# Mutating an antibody Fv against ribosomal protein uL23

The target is uL23, a protein of the large ribosomal subunit of Helicobacter pylori. The site spans helices, strands and loops, and mixes hydrophobic side chains with polar and charged ones.

Target sequence: MADIMDIKSILYTEKSLGLQEKGVLVVQTAQNVTKNQLKEVFKTYFGFEPLKINSLKQEGKVKRFRGKLGQRKSFKKFYVKVPEGASIAALGA

Starting Fv: VH: QVQLVQSGAEVKKPGASVKVSCKASGYTFTSNTIHWVRQAPGQGLEWIGYIYPYDGTTYYNQKFKNRVTMTRDTSTSTAYMELSRLRSEDTAVYYCARNYFGGYNIGVMFDIWGQGTTLTVSS VL: DIQMTQSPSSLSASVGDRVTITCKASQSFSPFLKRFINWYQQKPGKAPKLLIYAASILASGVPSRFSGSGSGTDFTLTISPVQAEDFATYYCQQMVSRPFTFGAGTKLELK

This is the structural model for those sequences.
């Protein structure tokens, strides 16, 4: 069962703010999180069921730092449609 | 105005059951989970679980599993919590609270609480 | 289970004082997870009242003499200056992991 700790961020950018005004949250999660698990997280923690969830997986990039090989962790990006009446307008901060 | 109004005080003997009601008004009852929290005399707050009134989905703190049942009636905007096989340790004030998603930043909190229902379990 | 260890358990203060109440989580939270840290005020015979959410944001109608801060494991509630109506018990709460847990409470008493 998904835990809120599997959510890495809700994106706060000019693009994501535009989506939030249209009732859509952009959520980054651990790679193994499914749509159904994310629905459960929203019910448990946010107190509502999303109207729709679309997903996009993003892979981490390999980088070198001080001569060491490193890789950013992979994550999923979800677009979560929030029902009317949720306080979506307050989410932009 | 948004409020949660709970049923009145209960006195029970060990082994009995109690069912507490929580009537919501002033908002769309099915749009938010309702959580139950108890407070023993002189003690802190203990989370029991929640119900999502839209579809009836529940989650219970493992401490109370097999003894707690949460239900709702959407036609009366009322949530219910039933606790069975009562013990003296179940003596407490029982609160319902609305889970709210909002605020300036994304936050999750119990923004509206019922007035509490006192349960006394004594032999 | 995540424990929220609140200190002190009680505190005496005079009107006008600055007081700080701390809450320490049993595991560290990322910056995103501060959204799930709340503070409540409870007066005798009354239900808890939301005071601060997302670690630092004042609930509607809460005076600016209240403030919250913190990160990682350490979260604080500050009252400055203390007023007569602030003598109450204060609880922190985490909603990061089920079961959701509260601190044991800090009773603020008149000196």
């Amino acid at each position: 069962m998904a835990d809120i700790m599997d959510i890495k961020s809700i994106l706060y950018t000019e693009k994501s703010l535009g989506l939030q005004e249209k009732g859509v949250l952009v959520v980054q999660t651990a790679q193994n999180v499914t749509k159904n698990q994310l629905k459960e997280v929203f019910k448990t923690y946010f107190g509502f069921e999303p109207l729709k969830i679309n997903s996009l997986k993003q892979e981490g990039k390999v980088k070198r730092f001080r001569g060491k090989l490193g890789q950013r962790k992979s994550f999923k990006k979800f677009y979560v449609k929030v029902p009317e009446g949720a306080s979506i307008a307050a989410l932009g901060a | 105005q948004v409020q949660l109004v709970q049923s009145g005080a209960e006195v029970k003997k060990p082994g009995a059951s109690v069912k507490v009601s929580c009537k919501a008004s002033g908002y769309t009852f099915t749009s938010n989970t309702i959580h139950w929290v108890r407070q023993a005399p002189g003690q802190g707050l203990e989370w029991i679980g929640y119900i999502y009134p839209y579809d009836g989905t529940t989650y219970y703190n493992q401490k109370f599993k097999n003894r707690v049942t949460m239900t709702r009636d959407t036609s009366t905007s009322t949530a219910y919590m039933e606790l069975s096989r009562l013990r003296s340790e179940d003596t407490a004030v029982y609160y319902c609270a609305r889970n709210y998603f909002g605020g300036y930043n994304i936050g999750v909190m119990f923004d509206i609480w019922g007035q509490g229902t006192t349960l006394t379990v004594s032999s | 289970d995540i424990q929220m260890t609140q200190s002190p358990s009680s505190l005496s203060a005079s009107v006008g004082d600055r007081v700080t109440i701390t809450c320490k989580a049993s595991q560290s939270f990322s910056p995103f997870l501060k959204r799930f840290i709340n503070w409540y005020q409870q007066k005798p015979g009354k239900a808890p009242k939301l005071l601060i959410y997302a670690a630092s944001i004042l609930a509607s109608g809460v005076p600016s003499r209240f403030s919250g801060s913190g990160s990682g494991t350490d979260f604080t509630l500050t009252i400055s200056p203390v007023q007569a109506e602030d003598f109450a018990t204060y609880y922190c709460q985490q909603m990061v992991s089920r079961p959701f847990t509260f601190g044991a409470g800090t009773k603020l008493e008149l000196k």

HC and LC mark the binder's heavy and light chains, each numbered sequentially rather than by an antibody scheme. All structures and binding effects here, however plausible, are computed predictions, not measurements. Each variant is built on and compared with the baseline, the best design so far.

## Variant 1

Do HC N105F, LC F32S and LC V96P leave binding unchanged?

Yes, predicted binding is about the same, and the starting design remains the baseline. CDR-H3 gains an aromatic ring, CDR-L1 loses one, and CDR-L3 takes a backbone-restricting proline. Neither design can be placed reliably on the target, so their contacts are unknown.

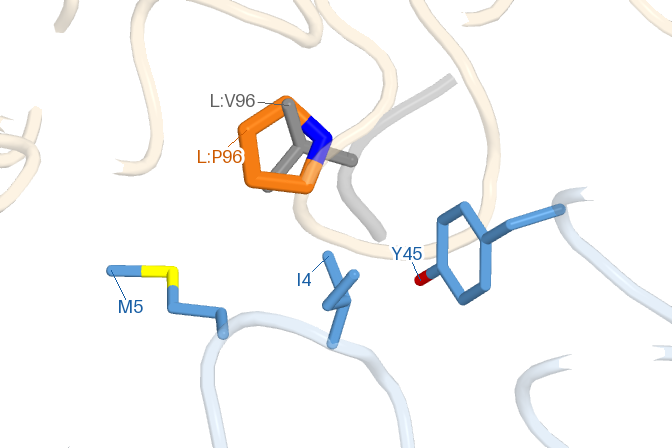
LC V96P, with the old side chain in gray, the new one in orange, and target Ile4, Met5 and Tyr45 in blue. Dashes in these pictures mark polar contacts in a single prediction; the text follows the consensus of the predictions, so the two can differ.

## Variant 2

In which direction does HC N105V push binding?

Downward, by prediction. A polar amide in CDR-H3 becomes a branched hydrophobic group, but there is no dependable model of the complex to explain the loss.

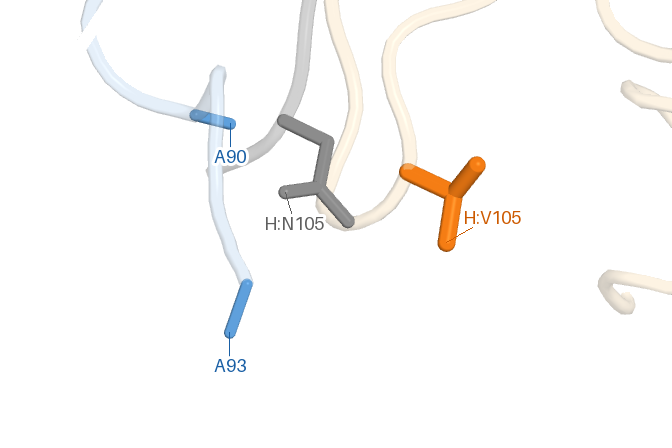
HC N105V with target Ala90 and Ala93.

## Variant 3

What's the likely effect of HC D55E, LC F32I and LC V96M?

A loss in predicted binding. The CDR-H2 acid lengthens, CDR-L1 trades a ring for an aliphatic group, and CDR-L3 gains a flexible methionine. The Fv's placement is still uncertain, leaving the cause open.

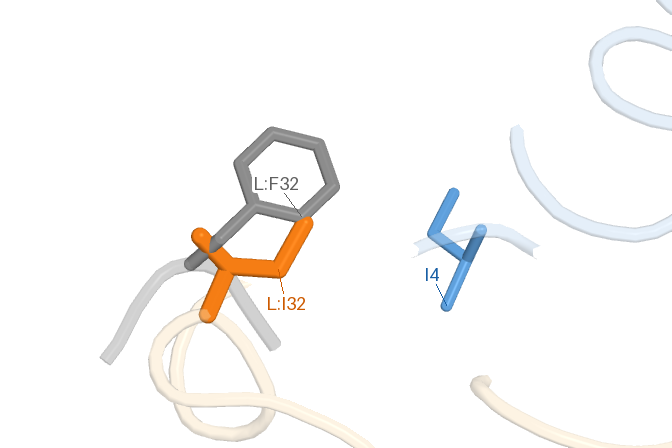
LC F32I with target Ile4, the old binder laid onto the new pose.

## Variant 4

Is binding diminished in the variant with HC D55Q, HC Y104M and LC S97F?

Yes, it is predicted to weaken. CDR-H2 loses a negative charge and CDR-H3 a ring, while CDR-L3 grows bulkier. No trustworthy contacts show which change matters.

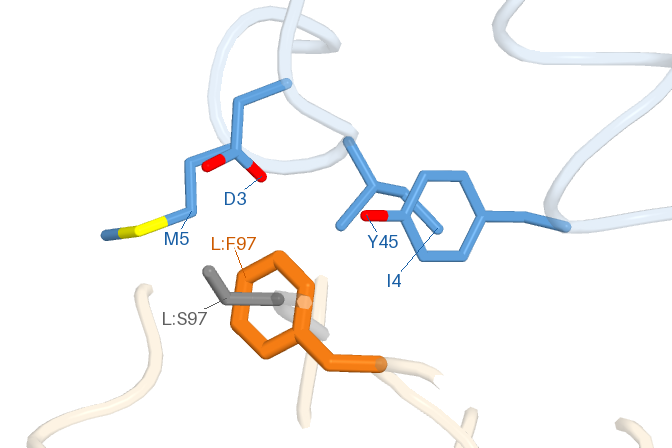
LC S97F with target Asp3, Ile4, Met5 and Tyr45.

## Variant 5

After HC Y104I, LC F32Y and LC L33F, does binding go down?

Yes, computed binding falls. CDR-H3 gives up a tyrosine, and CDR-L1 gains a hydroxyl and another ring. Both variants that replace HC Tyr104 fare worse, but neither isolates it or settles into a clear pose.

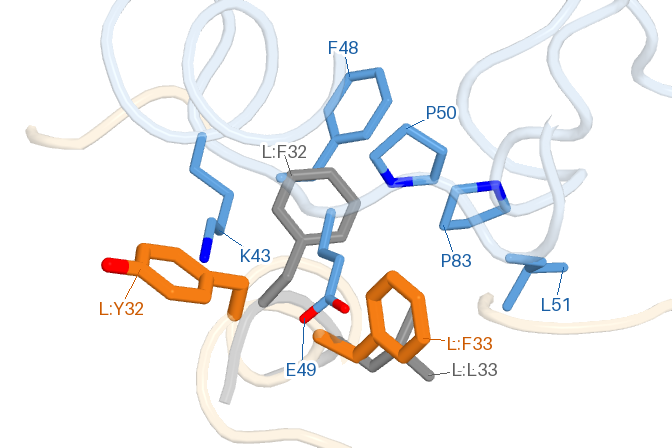
LC F32Y and L33F with target Lys43, Phe48 and Glu49, the old binder laid onto the new pose.

## Variant 6

Do HC Y100F, HC G103V and LC M95L give better affinity than the baseline has?

Yes, far better predicted affinity, and all three carry forward into a new baseline. The Fv now takes a definite position. In CDR-H3, HC Phe100 rests against target Ala90 and HC Val103 against target Tyr12, while LC Leu95 in CDR-L3 only grazes target Tyr45.

Dropping a hydroxyl may make the ring easier to bury, and valine offers a packing surface and a stiffness that glycine lacks. The mutations arrive together, so none can take sole credit.

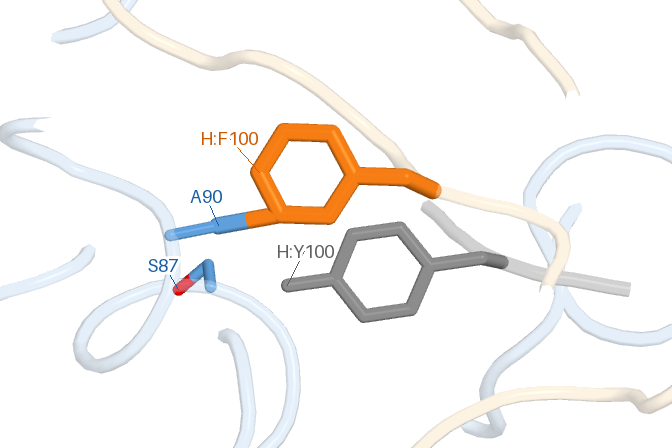
HC Y100F with target Ser87 and Ala90.

## Variant 7

Do HC N99Y, LC F32I and LC L33W leave binding unchanged?

No, modelled binding goes down. In CDR-H3, HC Asn99 only brushes target Tyr45, Phe46 and Gly47, whereas tyrosine packs against them and hydrogen-bonds to the Tyr45 backbone.

In CDR-L1, however, LC Phe32 lies along target Ile7 through Ile10, and isoleucine reaches just Ile4 and Ile7. LC Trp33 loses leucine's hold on target Ile4 and Met5 and finds no steady partner. The backbone hydrogen bond between HC Thr33 and target Gly47 also goes. These losses plausibly outweigh the gains.

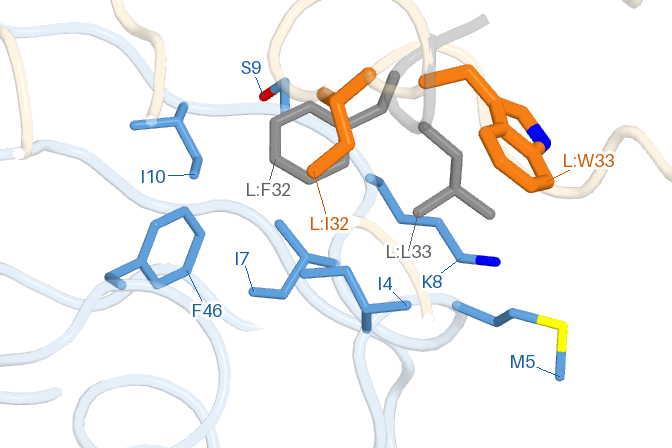
LC F32I and L33W with target Ile4, Met5 and Ile7 through Ile10.

## Variant 8

In which direction do HC T33N, T57E and F101W push binding?

Sharply downward in the prediction, which no longer gives a reliable pose. In the baseline, HC Thr33 in CDR-H1 pairs its backbone with target Gly47, HC Thr57 in CDR-H2 meets target Lys43, and HC Phe101 in CDR-H3 nestles among target Leu25, Phe46 and Phe48. Tryptophan may be too large for that hydrophobic cluster, though either other mutation could be responsible.

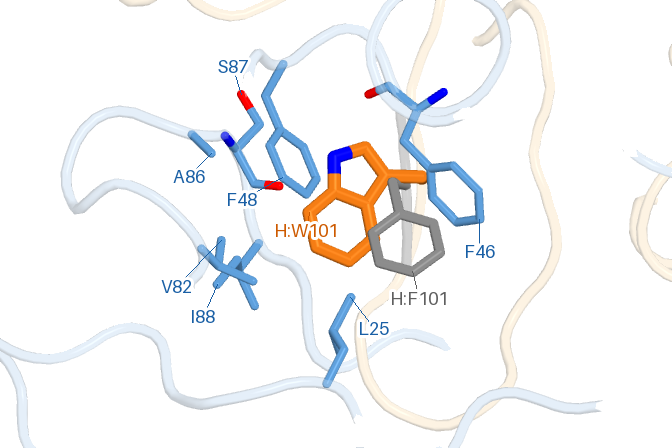
HC F101W with target Leu25, Phe46 and Phe48.

## Variant 9

What's the likely effect of HC Y52F?

A loss in binding is expected. The CDR-H2 ring still lies against target Lys43, Phe48 and Glu49, but it no longer hydrogen-bonds to the Glu49 backbone. HC Thr33 also loses target Gly47 and HC Val103 loses target Tyr12, although CDR-H1 makes new contacts elsewhere. Since only a hydroxyl is removed, its bond probably helps align the wider interface.

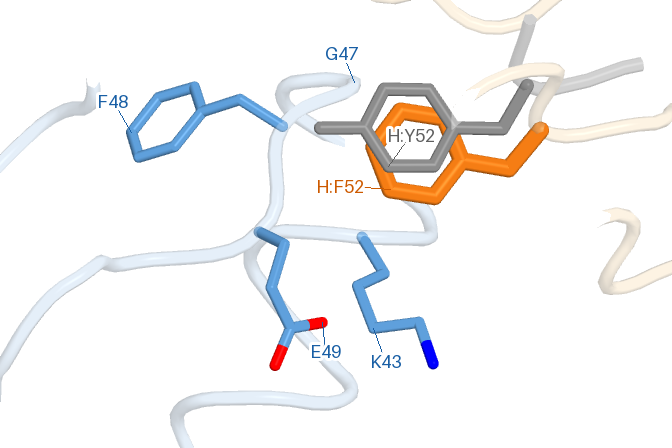
HC Y52F with target Lys43, Gly47, Phe48 and Glu49.

## Variant 10

Is binding diminished with HC F101V, LC F32L and LC R98L?

Yes, predicted binding is greatly diminished, and the Fv's position becomes uncertain. Smaller side chains replace the rings of HC Phe101, on target Leu25, Phe46 and Phe48, and LC Phe32, along target Ile7 through Ile10. In CDR-L3, leucine replaces the arginine beside target Thr44. Lost aromatic packing is a reasonable explanation, but this variant cannot separate the effects.

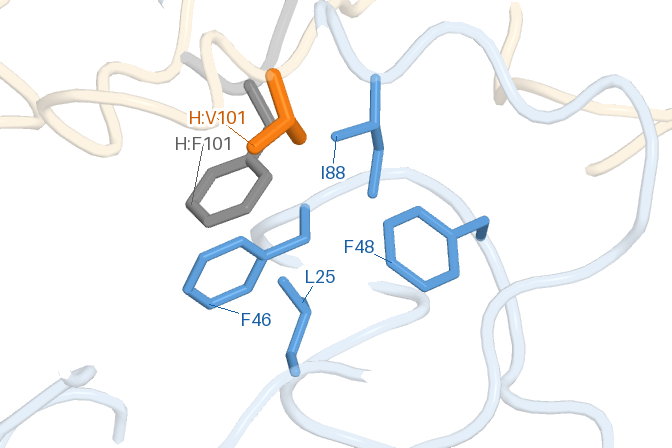
HC F101V with target Leu25, Phe46, Phe48 and Ile88.

## Variant 11

After HC S31G, does binding go down?

No, computed binding stays about level, and the baseline stands. HC Ser31 in CDR-H1 touches target Gly85 and Ala86 and hydrogen-bonds to the Gly85 backbone. Glycine instead bonds through its backbone to target Ser87, while HC Thr28 picks up target Gly85 and HC Asn32 engages target Ser87. Some aromatic packing is lost elsewhere, and the changes appear to cancel.

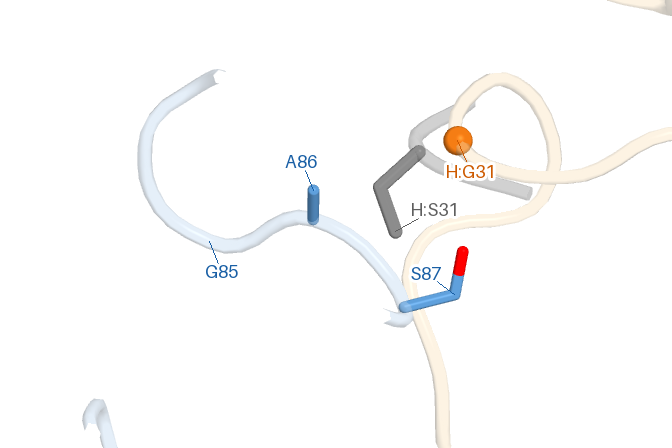
HC S31G with target Gly85, Ala86 and Ser87.

## Variant 12

Do HC S31G, N99M and G102D give better affinity than the baseline has?

Yes, predicted affinity improves, and this becomes the baseline. HC Met99 packs against target Phe46 and Gly47, which asparagine only skims. HC Gly31 gives up serine's contacts, and HC Asp102 just reaches target Ile88 and Ala90, where glycine has no steady partner. In CDR-H2, HC Tyr50 and Thr57 gain hydrogen bonds to target Thr44 and Lys43, respectively.

Flexible, nonpolar methionine may suit this aromatic patch. HC S31G is about neutral alone, which points toward the CDR-H3 mutations without distinguishing between them.

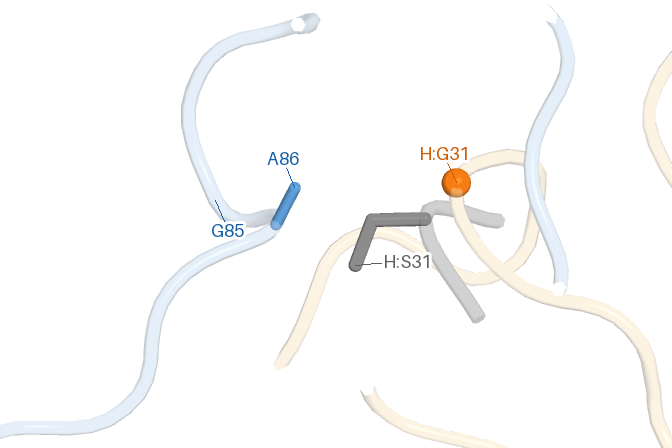
HC S31G with target Gly85 and Ala86.

## Variant 13

Does HC N32Q leave binding unchanged?

Yes, it is essentially unchanged in the prediction, and the mutation is not kept. HC Asn32 in CDR-H1 hardly reaches the target, while the longer glutamine hydrogen-bonds to target Ser87 and the Ala86 backbone. Meanwhile HC Phe100 loses its packing against target Ser87 and Ile88, so the new bonds may simply replace existing contact.

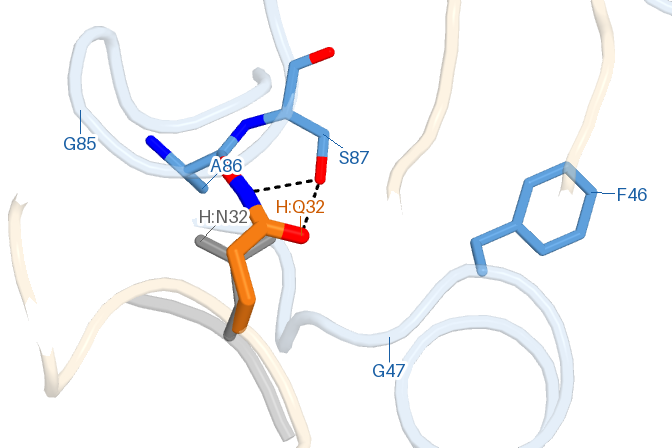
HC N32Q with target Gly47, Gly85, Ala86 and Ser87.

## Variant 14

In which direction do HC N32E, HC F100Y and LC V96Y push binding?

Steeply downward, by prediction, with no dependable pose left. HC Phe100, which lies against target Ser87 and Ile88 in the baseline, regains its starting hydroxyl. The lightly engaged HC Asn32 becomes charged, and a large ring replaces LC Val96 near target Ile4, Met5 and Tyr45. Buried polar groups or crowding could each be costly. The result fits a preference for HC Phe100 without proving it.

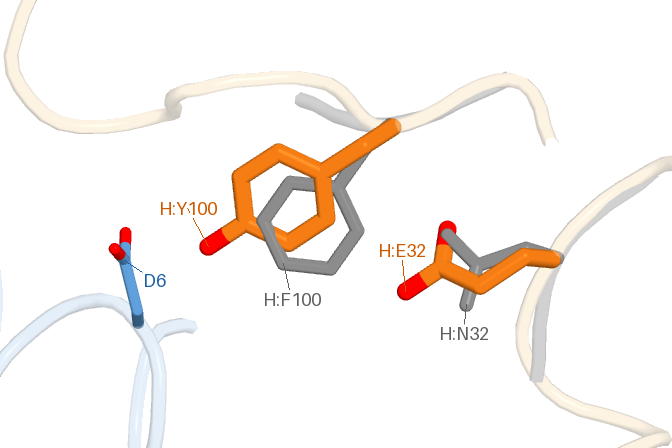
HC F100Y and N32E with target Asp6, the old binder laid onto the new pose.

## Variant 15

What's the likely effect of LC R98L?

A slight gain in predicted binding, enough to make a new baseline. Arginine and leucine both sit against target Thr44, so the contacts do not explain the difference. A compact, uncharged side chain may be easier to bury there. This also suggests that the drop in variant 10 comes from replacing one or both phenylalanines.

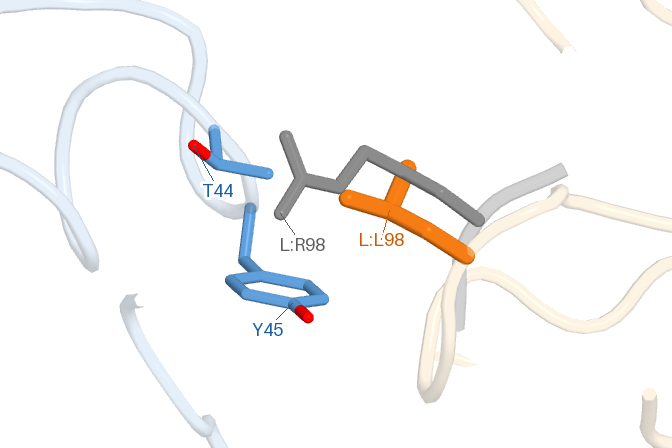
LC R98L with target Thr44 and Tyr45.

## Variant 16

Is binding diminished with HC T33K, LC F36W and LC L98W?

Yes, modelled binding is severely diminished, and the complex loses its defined arrangement. In the baseline, HC Thr33 lies against target Gly47, LC Phe36 in CDR-L1 against target Ile4, Tyr45 and Phe46, and LC Leu98 against target Thr44. Every replacement is larger, so crowding is plausible, though its source is unclear.

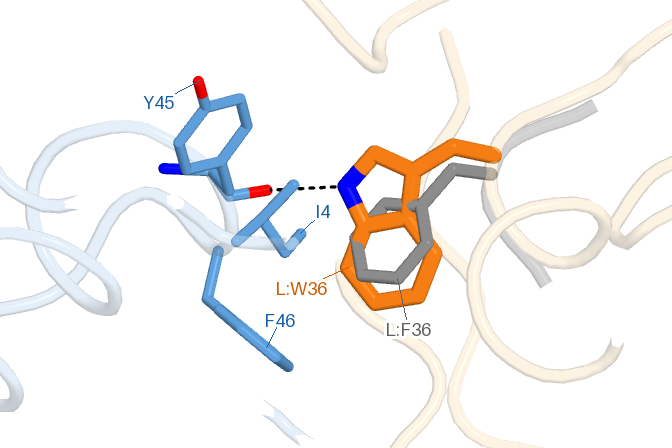
LC F36W with target Ile4, Tyr45 and Phe46.

## Variant 17

After HC T57R, HC I106F and LC L33I, does binding go down?

Yes, it is predicted to fall, so the baseline stays. HC Arg57 trades threonine's hydrogen bond to target Lys43 for a salt bridge with target Glu40. HC Phe106 in CDR-H3 keeps target Ile10 and adds Phe46, while LC Ile33 still meets target Ile4 and Met5.

Elsewhere, HC Val103 moves from target Tyr12 to Gln20 and Ser87, and LC Phe32 loses target Ser9. These shifts, or arginine's positive charge beside target Lys43, may cost more than the new contacts return.

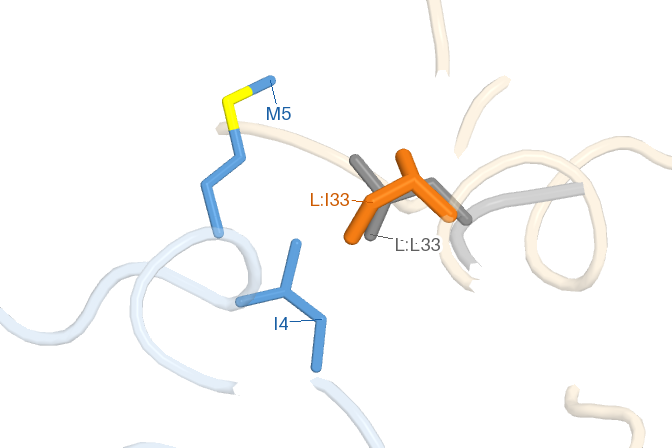
LC L33I with target Ile4 and Met5.

## The resulting design

Variant 15 is the best overall, carrying HC S31G, N99M, Y100F, G102D and G103V with LC M95L and R98L. Its predicted binding is far better than the starting design's, and confidence in its modelled interface is moderate.

Final Fv: VH: QVQLVQSGAEVKKPGASVKVSCKASGYTFTGNTIHWVRQAPGQGLEWIGYIYPYDGTTYYNQKFKNRVTMTRDTSTSTAYMELSRLRSEDTAVYYCARMFFDVYNIGVMFDIWGQGTTLTVSS VL: DIQMTQSPSSLSASVGDRVTITCKASQSFSPFLKRFINWYQQKPGKAPKLLIYAASILASGVPSRFSGSGSGTDFTLTISPVQAEDFATYYCQQLVSLPFTFGAGTKLELK

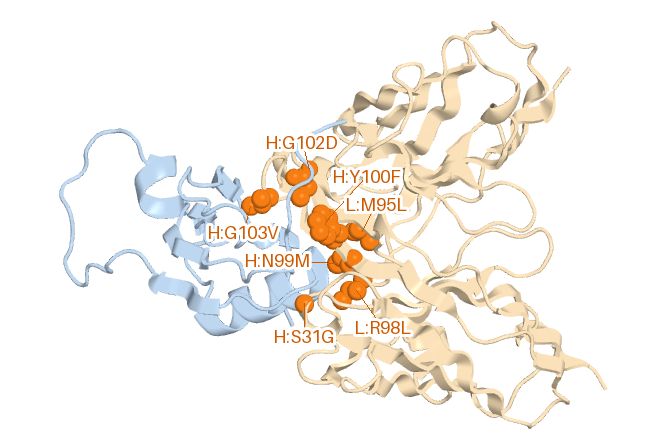
The whole final complex, with the target in pale blue, the binder in pale orange, and side chains that differ from the start as orange spheres.

## What does uL23 want from a binder?

The predictions favor hydrophobic cover around target Tyr45, Phe46 and Phe48, supplied by HC Met99, Phe101 and Val108 and by LC Phe36 and Phe100. LC Phe32, LC Leu33 and HC Ile106 extend that cover over the target's N-terminal stretch, while HC Val103 and Tyr104 meet target Tyr12. The favored designs also have phenylalanine at HC position 100, and leucine has a small edge over arginine at LC position 98.

Polar contacts appear to set the alignment. HC Thr33 pairs with the backbone of target Gly47, and the HC Tyr52 hydroxyl, whose removal alone lowers predicted binding, bonds to the backbone of target Glu49. HC Tyr50 bonds to target Thr44, and HC Asp55 and Thr57 engage target Lys43.

The predictions argue against resizing HC Phe101, replacing HC Thr33 or putting tryptophan at the light chain's packing positions, though that evidence comes from combined mutations. They favor preserving the existing fit over adding a hydrogen bond or salt bridge that displaces it.